Swapping residues in a nanobody against a Streptomyces protein

The target is a DUF4913 domain-containing protein from an unclassified Streptomyces, possibly one domain of it: MEGSAYAHSLRQLTLWTHHVLLPVYGREVTSAAPWCARWWEHPEAVALLHGLWLAWGDLTGPGSTMTGPANWHRDYLYNVLDHLRAPQGPFAGCKPNTHRPKESPTVAAVDPFGPVPPPA

The starting nanobody, numbered sequentially along its chain, is: QVQLQESGGGLVQAGDSLRLSCTTSGSIFFINATGWFRQAPGEEREFGASITYSGRTNYADSVKGRFTISRDNAKNTVYLQMNSLKAEDTAVYYCAAATGFGGLGRGEFYYWGQGTQVTVSS

Structure prediction before any mutation:
Amino acid sequence: MEGSAYAHSLRQLTLWTHHVLLPVYGREVTSAAPWCARWWEHPEAVALLHGLWLAWGDLTGPGSTMTGPANWHRDYLYNVLDHLRAPQGPFAGCKPNTHRPKESPTVAAVDPFGPVPPPA
Amino acid sequence: QVQLQESGGGLVQAGDSLRLSCTTSGSIFFINATGWFRQAPGEEREFGASITYSGRTNYADSVKGRFTISRDNAKNTVYLQMNSLKAEDTAVYYCAAATGFGGLGRGEFYYWGQGTQVTVSS
């Protein structure tokens, strides 16, 4: 059920991002402060936004302290948005209508610990 | 915008267990937490338990240890497992959902179900 749970979580994250986060905190897209319209195709963005969304639920809900919303802004929101929108960040090179996939760094083919047995 | 549907209420004997379900639908992406309140005749509605999407829970002291809240995010359903039921647990149980106005401010319970009757006979 991991695949079904993952798909549901990603859909809910997408709805939250498009209907809660961006309408309130979205800003003009520029090369100095980029945003990819297909952000879900950037795994780093998915990971950062997923954590931000879960923290939002925990920190702004009625079970949190009265300062929870302020803590969410300070500790999570601004840090995540600053990282995502950095000129050299995950969205660098993306244009409003054009997603640019990121290349991963080359890694050595040699396993420093030797071969890993194949899974059973 | 947000609809809540409770189920699972009924008549049970003291000592029995019962599981309530609450299914949410609509614009649920605004919801920070879902929970259960209860109201006995002639009394004010009281908080029982709540849970966030991540699974963080809060319980009123009156139900700690006997009630467990959980959720199935794939089904948008929150459960209240009620064990060791007592006559004083007799009440209408309401599902409720909290939202913080577009990410602003602390969430409050604004959406309510119709309630489901739980009756515990001695």

All structures and binding effects here are predicted by computation and have not been measured.

With the starting nanobody as the template, the best design so far, what do R56Q in CDR2 and R106M/F109A in CDR3 do?

Result: The variant is predicted to bind far more weakly, and no reliable pose emerges. In the template, binder R56 lies against target D58, F109 rests on target P62, and R106 hydrogen-bonds to the target backbone at P62 and S64. Methionine cannot replace those bonds and alanine offers little surface, though the swaps' separate costs are unknown.

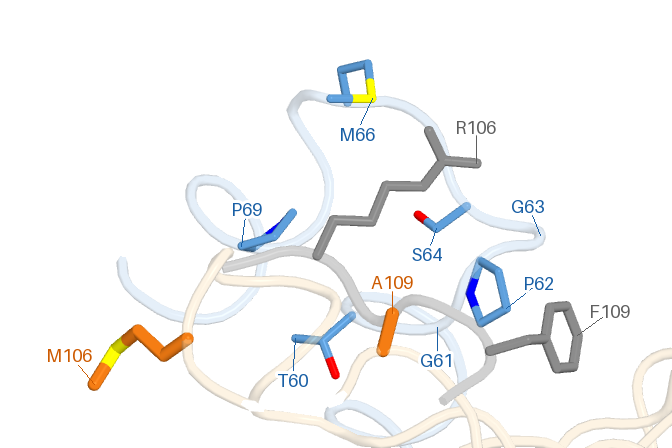
R106M/F109A on the template's pose near target P62, S64 and M66, with old side chains gray, new ones orange and target residues blue. Dashes in these pictures mark polar contacts in a single prediction; the description keeps to bonds found in a majority of the models.

How does I28S/T52S/G102I, one swap in each CDR, fare?

Result: It is far inferior by the score, with no dependable placement. Binder I28 touched target Q12, T52 hydrogen-bonded to target D58, and G102 grazed target V20 and V24. Serine keeps the hydroxyl at 52, but both serines shed carbon, and isoleucine may restrict a loop that needs glycine's flexibility.

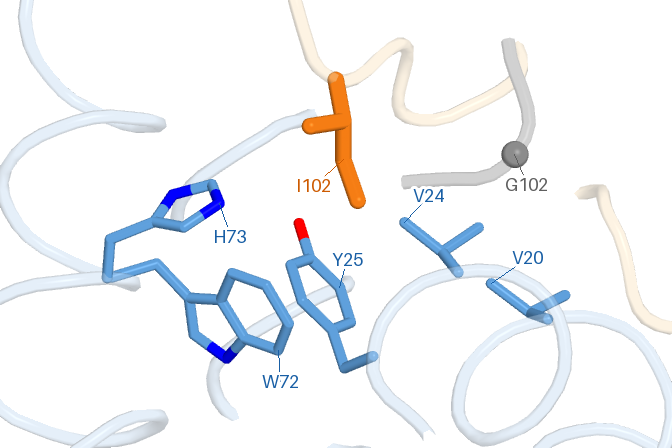
G102I on the template's pose beside target V20, V24 and Y25.

What follows from Y53T in CDR2 with G102W/R106M in CDR3?

Result: Predicted binding is much weaker, and the pose is uncertain. Threonine removes the ring that binder Y53 sets against target W53, methionine again forfeits R106's hydrogen bonds, and tryptophan adds great bulk at 102. Any of these could be responsible.

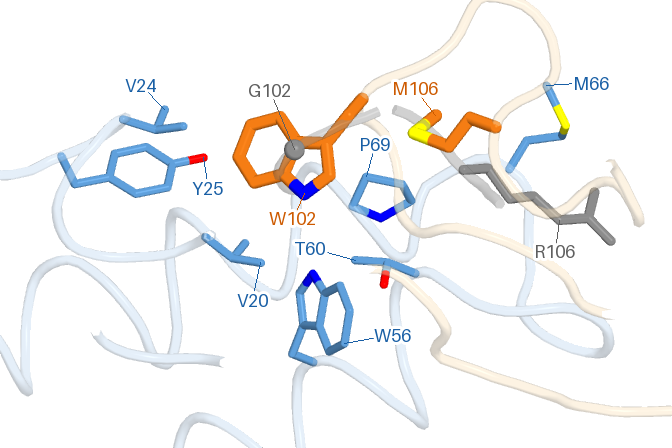
R106M/G102W with target V20, V24, M66 and P69.

What does I28T in CDR1 do alone?

Result: The predicted effect is positive. Isoleucine only packed against target Q12, whereas threonine hydrogen-bonds to it. A hydroxyl suits glutamine's polar amide, which probably explains the gain. The variant becomes the template.

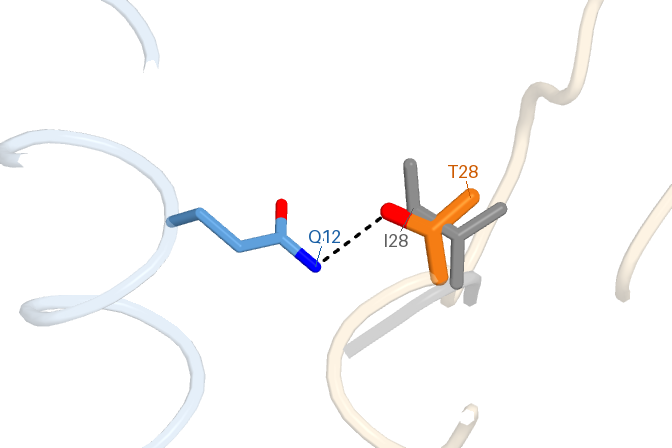
I28T beside target Q12.

How does the template respond to Y53G in CDR2 and G103L/F109M in CDR3?

Result: The variant is predicted to bind much more weakly and cannot be placed with confidence. Glycine strips away the binder tyrosine that covered target S9, Q12 and W53, while methionine replaces the ring on target P62. Binder G103 had no steady contact, so leucine there might act through loop shape.

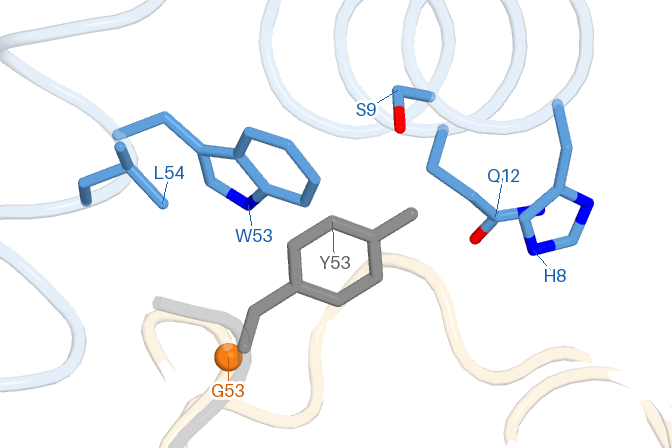
Y53G with target S9, Q12 and W53.

What about S54F in CDR2 with G105R/F109I in CDR3?

Result: The predicted effect is strongly negative, leaving no trustworthy pose. Binder S54 sits against target L54 and hydrogen-bonds to target D58, a bond phenylalanine's side chain cannot make. Arginine also adds bulk and charge near target P69, and binder position 109 loses its ring.

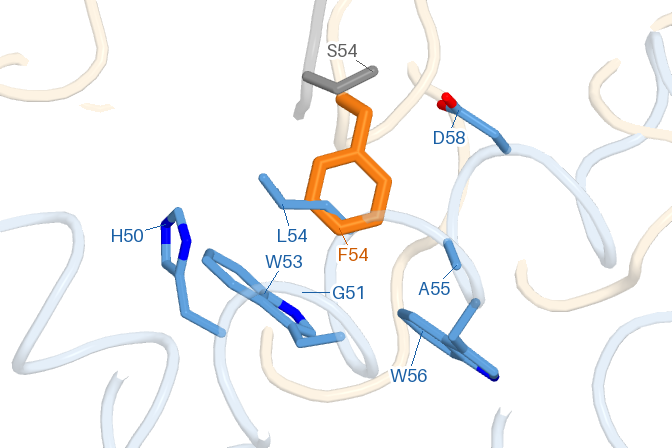
S54F on the template's pose near target W53, L54 and D58.

What happens with F30I/N32K in CDR1 and L104F in CDR3?

Result: This variant is superior by the score. Binder L104 had no steady partner, but phenylalanine packs against target V20, L21, V24, Y25, W56 and W72, a hydrophobic patch well suited to a ring. K32 keeps asparagine's hydrogen bonds to target T60 and now packs along T60 and G61. I30 only brushes target V20, which F30 had packed against, and binder R106 loses its packing on target P62.

The new ring is a plausible source of the gain, but this variant cannot divide the credit. All three swaps enter the template.

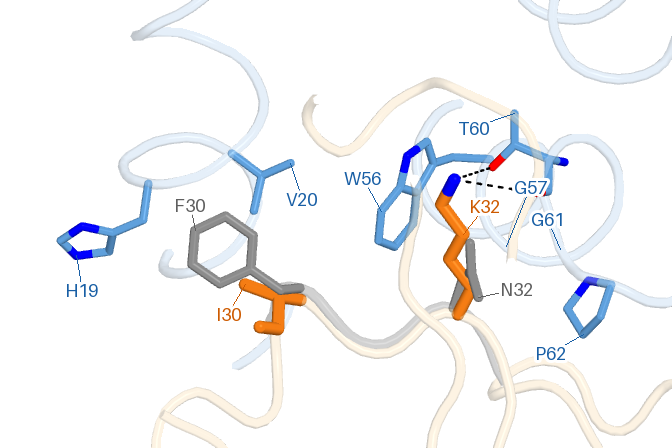
N32K/F30I with target V20, W56, T60 and G61.

How does F29Y in CDR1 fare alongside F101S/F104L in CDR3?

Result: Predicted binding is far weaker, with no settled pose. Returning to leucine takes the ring away from the target's hydrophobic patch. Binder F29 lay against target L15, W16, H19 and V20, while F101 had no lasting target contact but might support its own loop.

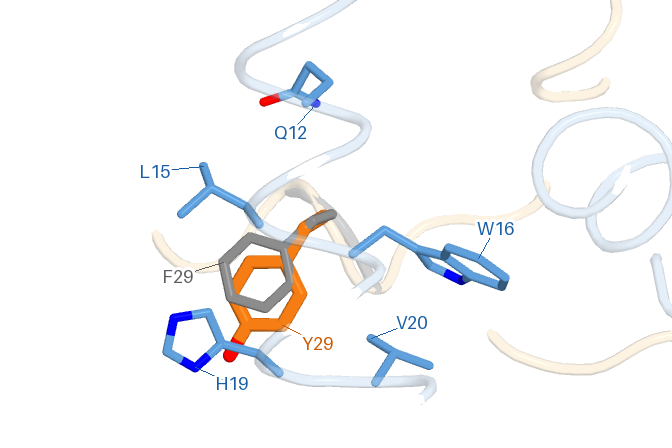
F29Y on the template's pose beside target L15, W16, H19 and V20.

What does F29Y do by itself?

Result: It is predicted to bind more weakly. Tyrosine packs against the same target residues, L15, W16, H19 and V20, so the contacts do not explain the decline. The loss is smaller than in the preceding variant, suggesting that the CDR3 swaps added to the damage there.

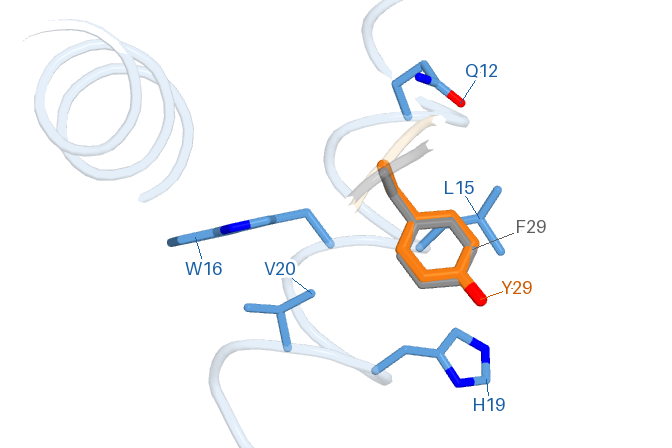
F29Y with target Q12, L15, W16, H19 and V20.

What is the effect of T52H in CDR2 with F104Y/F109I in CDR3?

Result: The variant is far inferior by the score, and its placement is unreliable. Histidine may be too large to reproduce binder T52's hydrogen bond to target D58. Tyrosine brings a hydroxyl to the hydrophobic patch, and isoleucine removes the ring from target P62. None is tested separately.

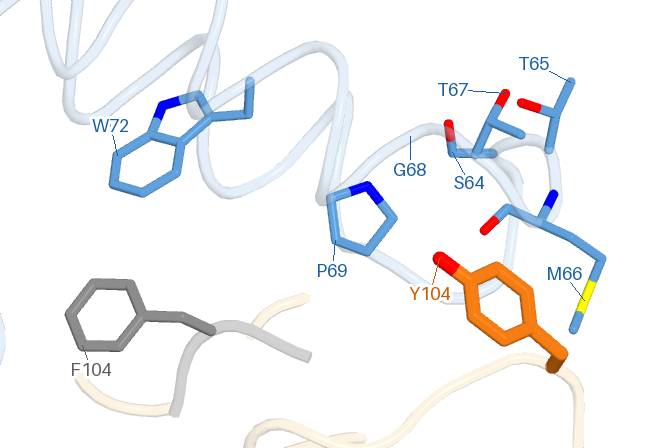
F104Y on the template's pose near target M66, P69 and W72.

What comes of F29Y in CDR1 with G105V/Y110D in CDR3?

Result: Predicted binding is stronger. Binder Y29 keeps phenylalanine's partners, V105 grazes target T60 and P69 as glycine did, and position 110 has no steady contact before or after. Elsewhere, binder R56 gains a salt bridge to target D58, T52 packs on D58, and K32 packs on target G57.

Since F29Y alone was unfavorable, the gain presumably comes from the CDR3 swaps or from the combination, perhaps through a small shift in how the binder sits. All three are carried into the template.

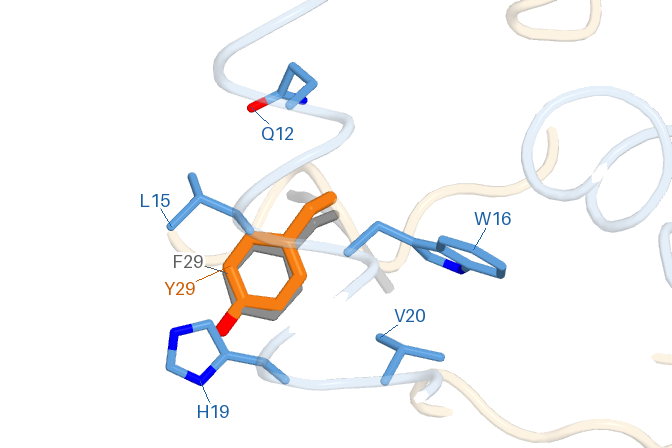
F29Y among target L15, W16, H19 and V20.

How does K32N in CDR1 with F104L/F109Y in CDR3 compare?

Result: The predicted effect is strongly negative. Binder N32 retains the hydrogen bonds to target T60 but packs only against W56. L104 just reaches target V24, leaving the patch largely uncovered, while Y109 still rests on target P62. Binder G103 also loses its backbone hydrogen bond to target W56, and Y29 and A74 lose target V20 and S4, respectively. The contacts point toward positions 32 and 104.

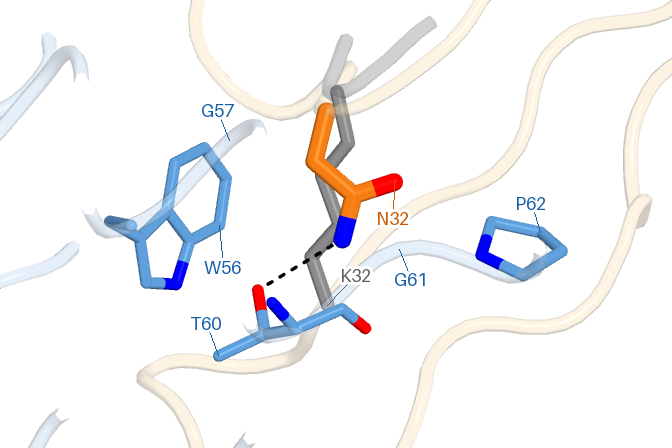
K32N with target W56, G57, T60 and G61.

What do I31Y, Y53T and G107P, one in each CDR, do together?

Result: The variant is predicted to bind far more weakly and has no convincing pose. Binder Y53 hydrogen-bonded to target H8 and packed on H8 and W53, a reach threonine lacks. G107 made a backbone hydrogen bond with target T60, which proline, rigid and without a backbone NH, could disrupt. Tyrosine adds bulk where I31 only skimmed target W56.

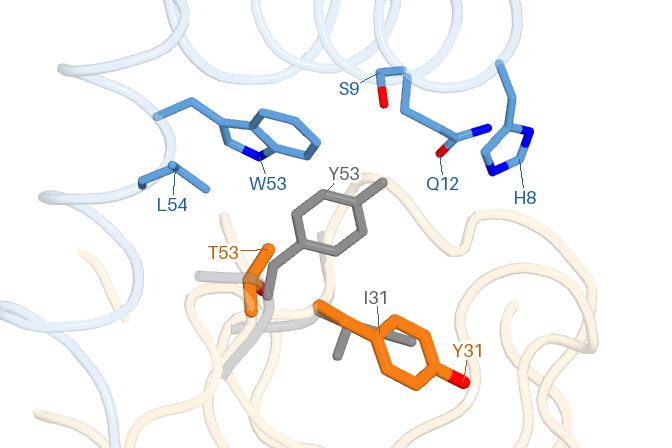
Y53T/I31Y near target H8, Q12 and W53.

How does S54R in CDR2 with F104I/F109L in CDR3 turn out?

Result: It is much inferior by the score, and the pose is unresolved. Arginine could in principle pair with target D58, but may not fit where the small binder S54 hydrogen-bonds to it. The other swaps replace flat rings with branched chains at the target's hydrophobic patch and at P62, possibly spoiling both fits.

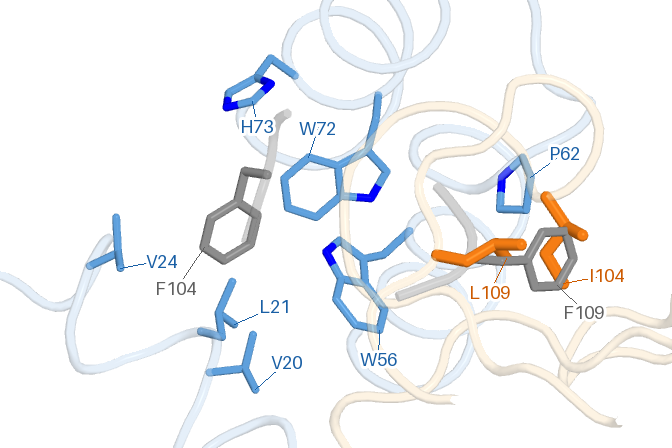
F104I/F109L on the template's pose with target V20, V24, W56, P62 and W72.

What results from Y29F in CDR1 with S54P/R56L in CDR2?

Result: Predicted binding is much weaker. Binder F29 keeps tyrosine's partners, but the polar network around target D58 thins. P54 still touches target L54 but loses the hydrogen bond to D58, and L56 gives up both a salt bridge and a bond to D58's backbone. Binder T52 stops packing on D58, Y53 loses its bond to target H8, and A74 leaves target S4. Depriving an aspartate of its partners is the likeliest cause.

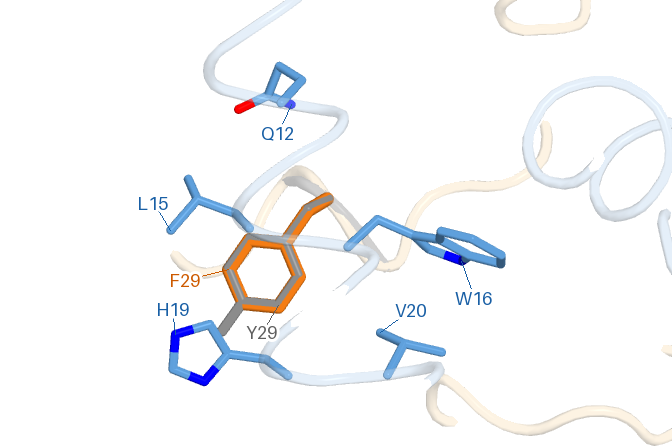
Y29F with target L15, W16, H19 and V20.

What does K32N in CDR1 do alone?

Result: The predicted effect is large and negative. Asparagine preserves the hydrogen bonds to target T60 and the packing on W56 and G57, but loses packing on T60 and G61. Binder G103 loses its bond to target W56, F104 leaves target V20, and A74 leaves target S4. Lysine's longer chain thus appears to help seat the wider interface in this template.

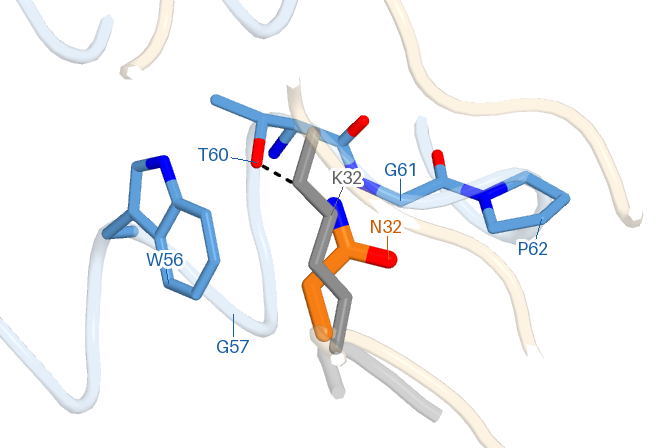
K32N beside target W56, G57, T60, G61 and P62.

The best design overall carries I28T/F29Y/F30I/N32K/L104F/G105V/Y110D. It is predicted to bind far more tightly than the starting nanobody, with a confidently modelled interface. Its sequence is: QVQLQESGGGLVQAGDSLRLSCTTSGSTYIIKATGWFRQAPGEEREFGASITYSGRTNYADSVKGRFTISRDNAKNTVYLQMNSLKAEDTAVYYCAAATGFGGFVRGEFDYWGQGTQVTVSS

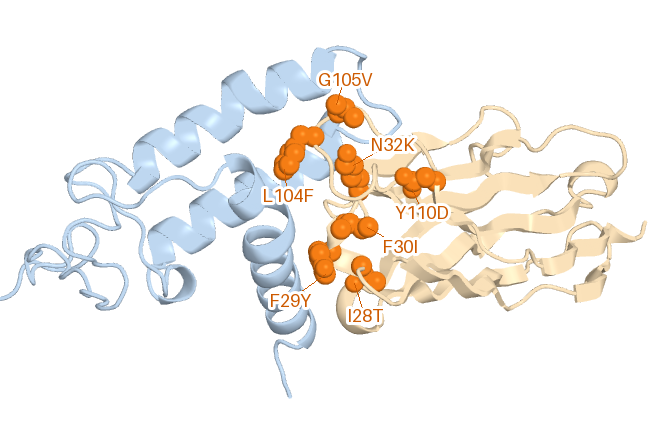
The final complex, with the target pale blue, the binder pale orange and side chains that differ from the start as orange spheres.

For this target, the predictions favor threonine at binder position 28, hydrogen-bonding to target Q12, and lysine at 32, running along target W56, G57, T60 and G61. These preferences rest on single swaps. Binder position 29 sets a ring against target L15, W16, H19 and V20, although tyrosine there improves the design only in company with other swaps.

Evidence from combined swaps favors phenylalanine at binder position 104 for the patch of target V20, V24, Y25, W56 and W72. It also favors small hydroxyl residues at 52 and 54 and arginine at 56 around target D58, tyrosine at 53 against target H8 and W53, arginine at 106 for target S64, and a ring at 109 on target P62.

The predictions argue against shortening binder K32 to asparagine. Less certainly, they argue against removing the rings at binder positions 53, 104 and 109, taking polar partners away from target D58, or replacing the CDR3 glycines at 102, 103 and 107 with bulky or rigid residues.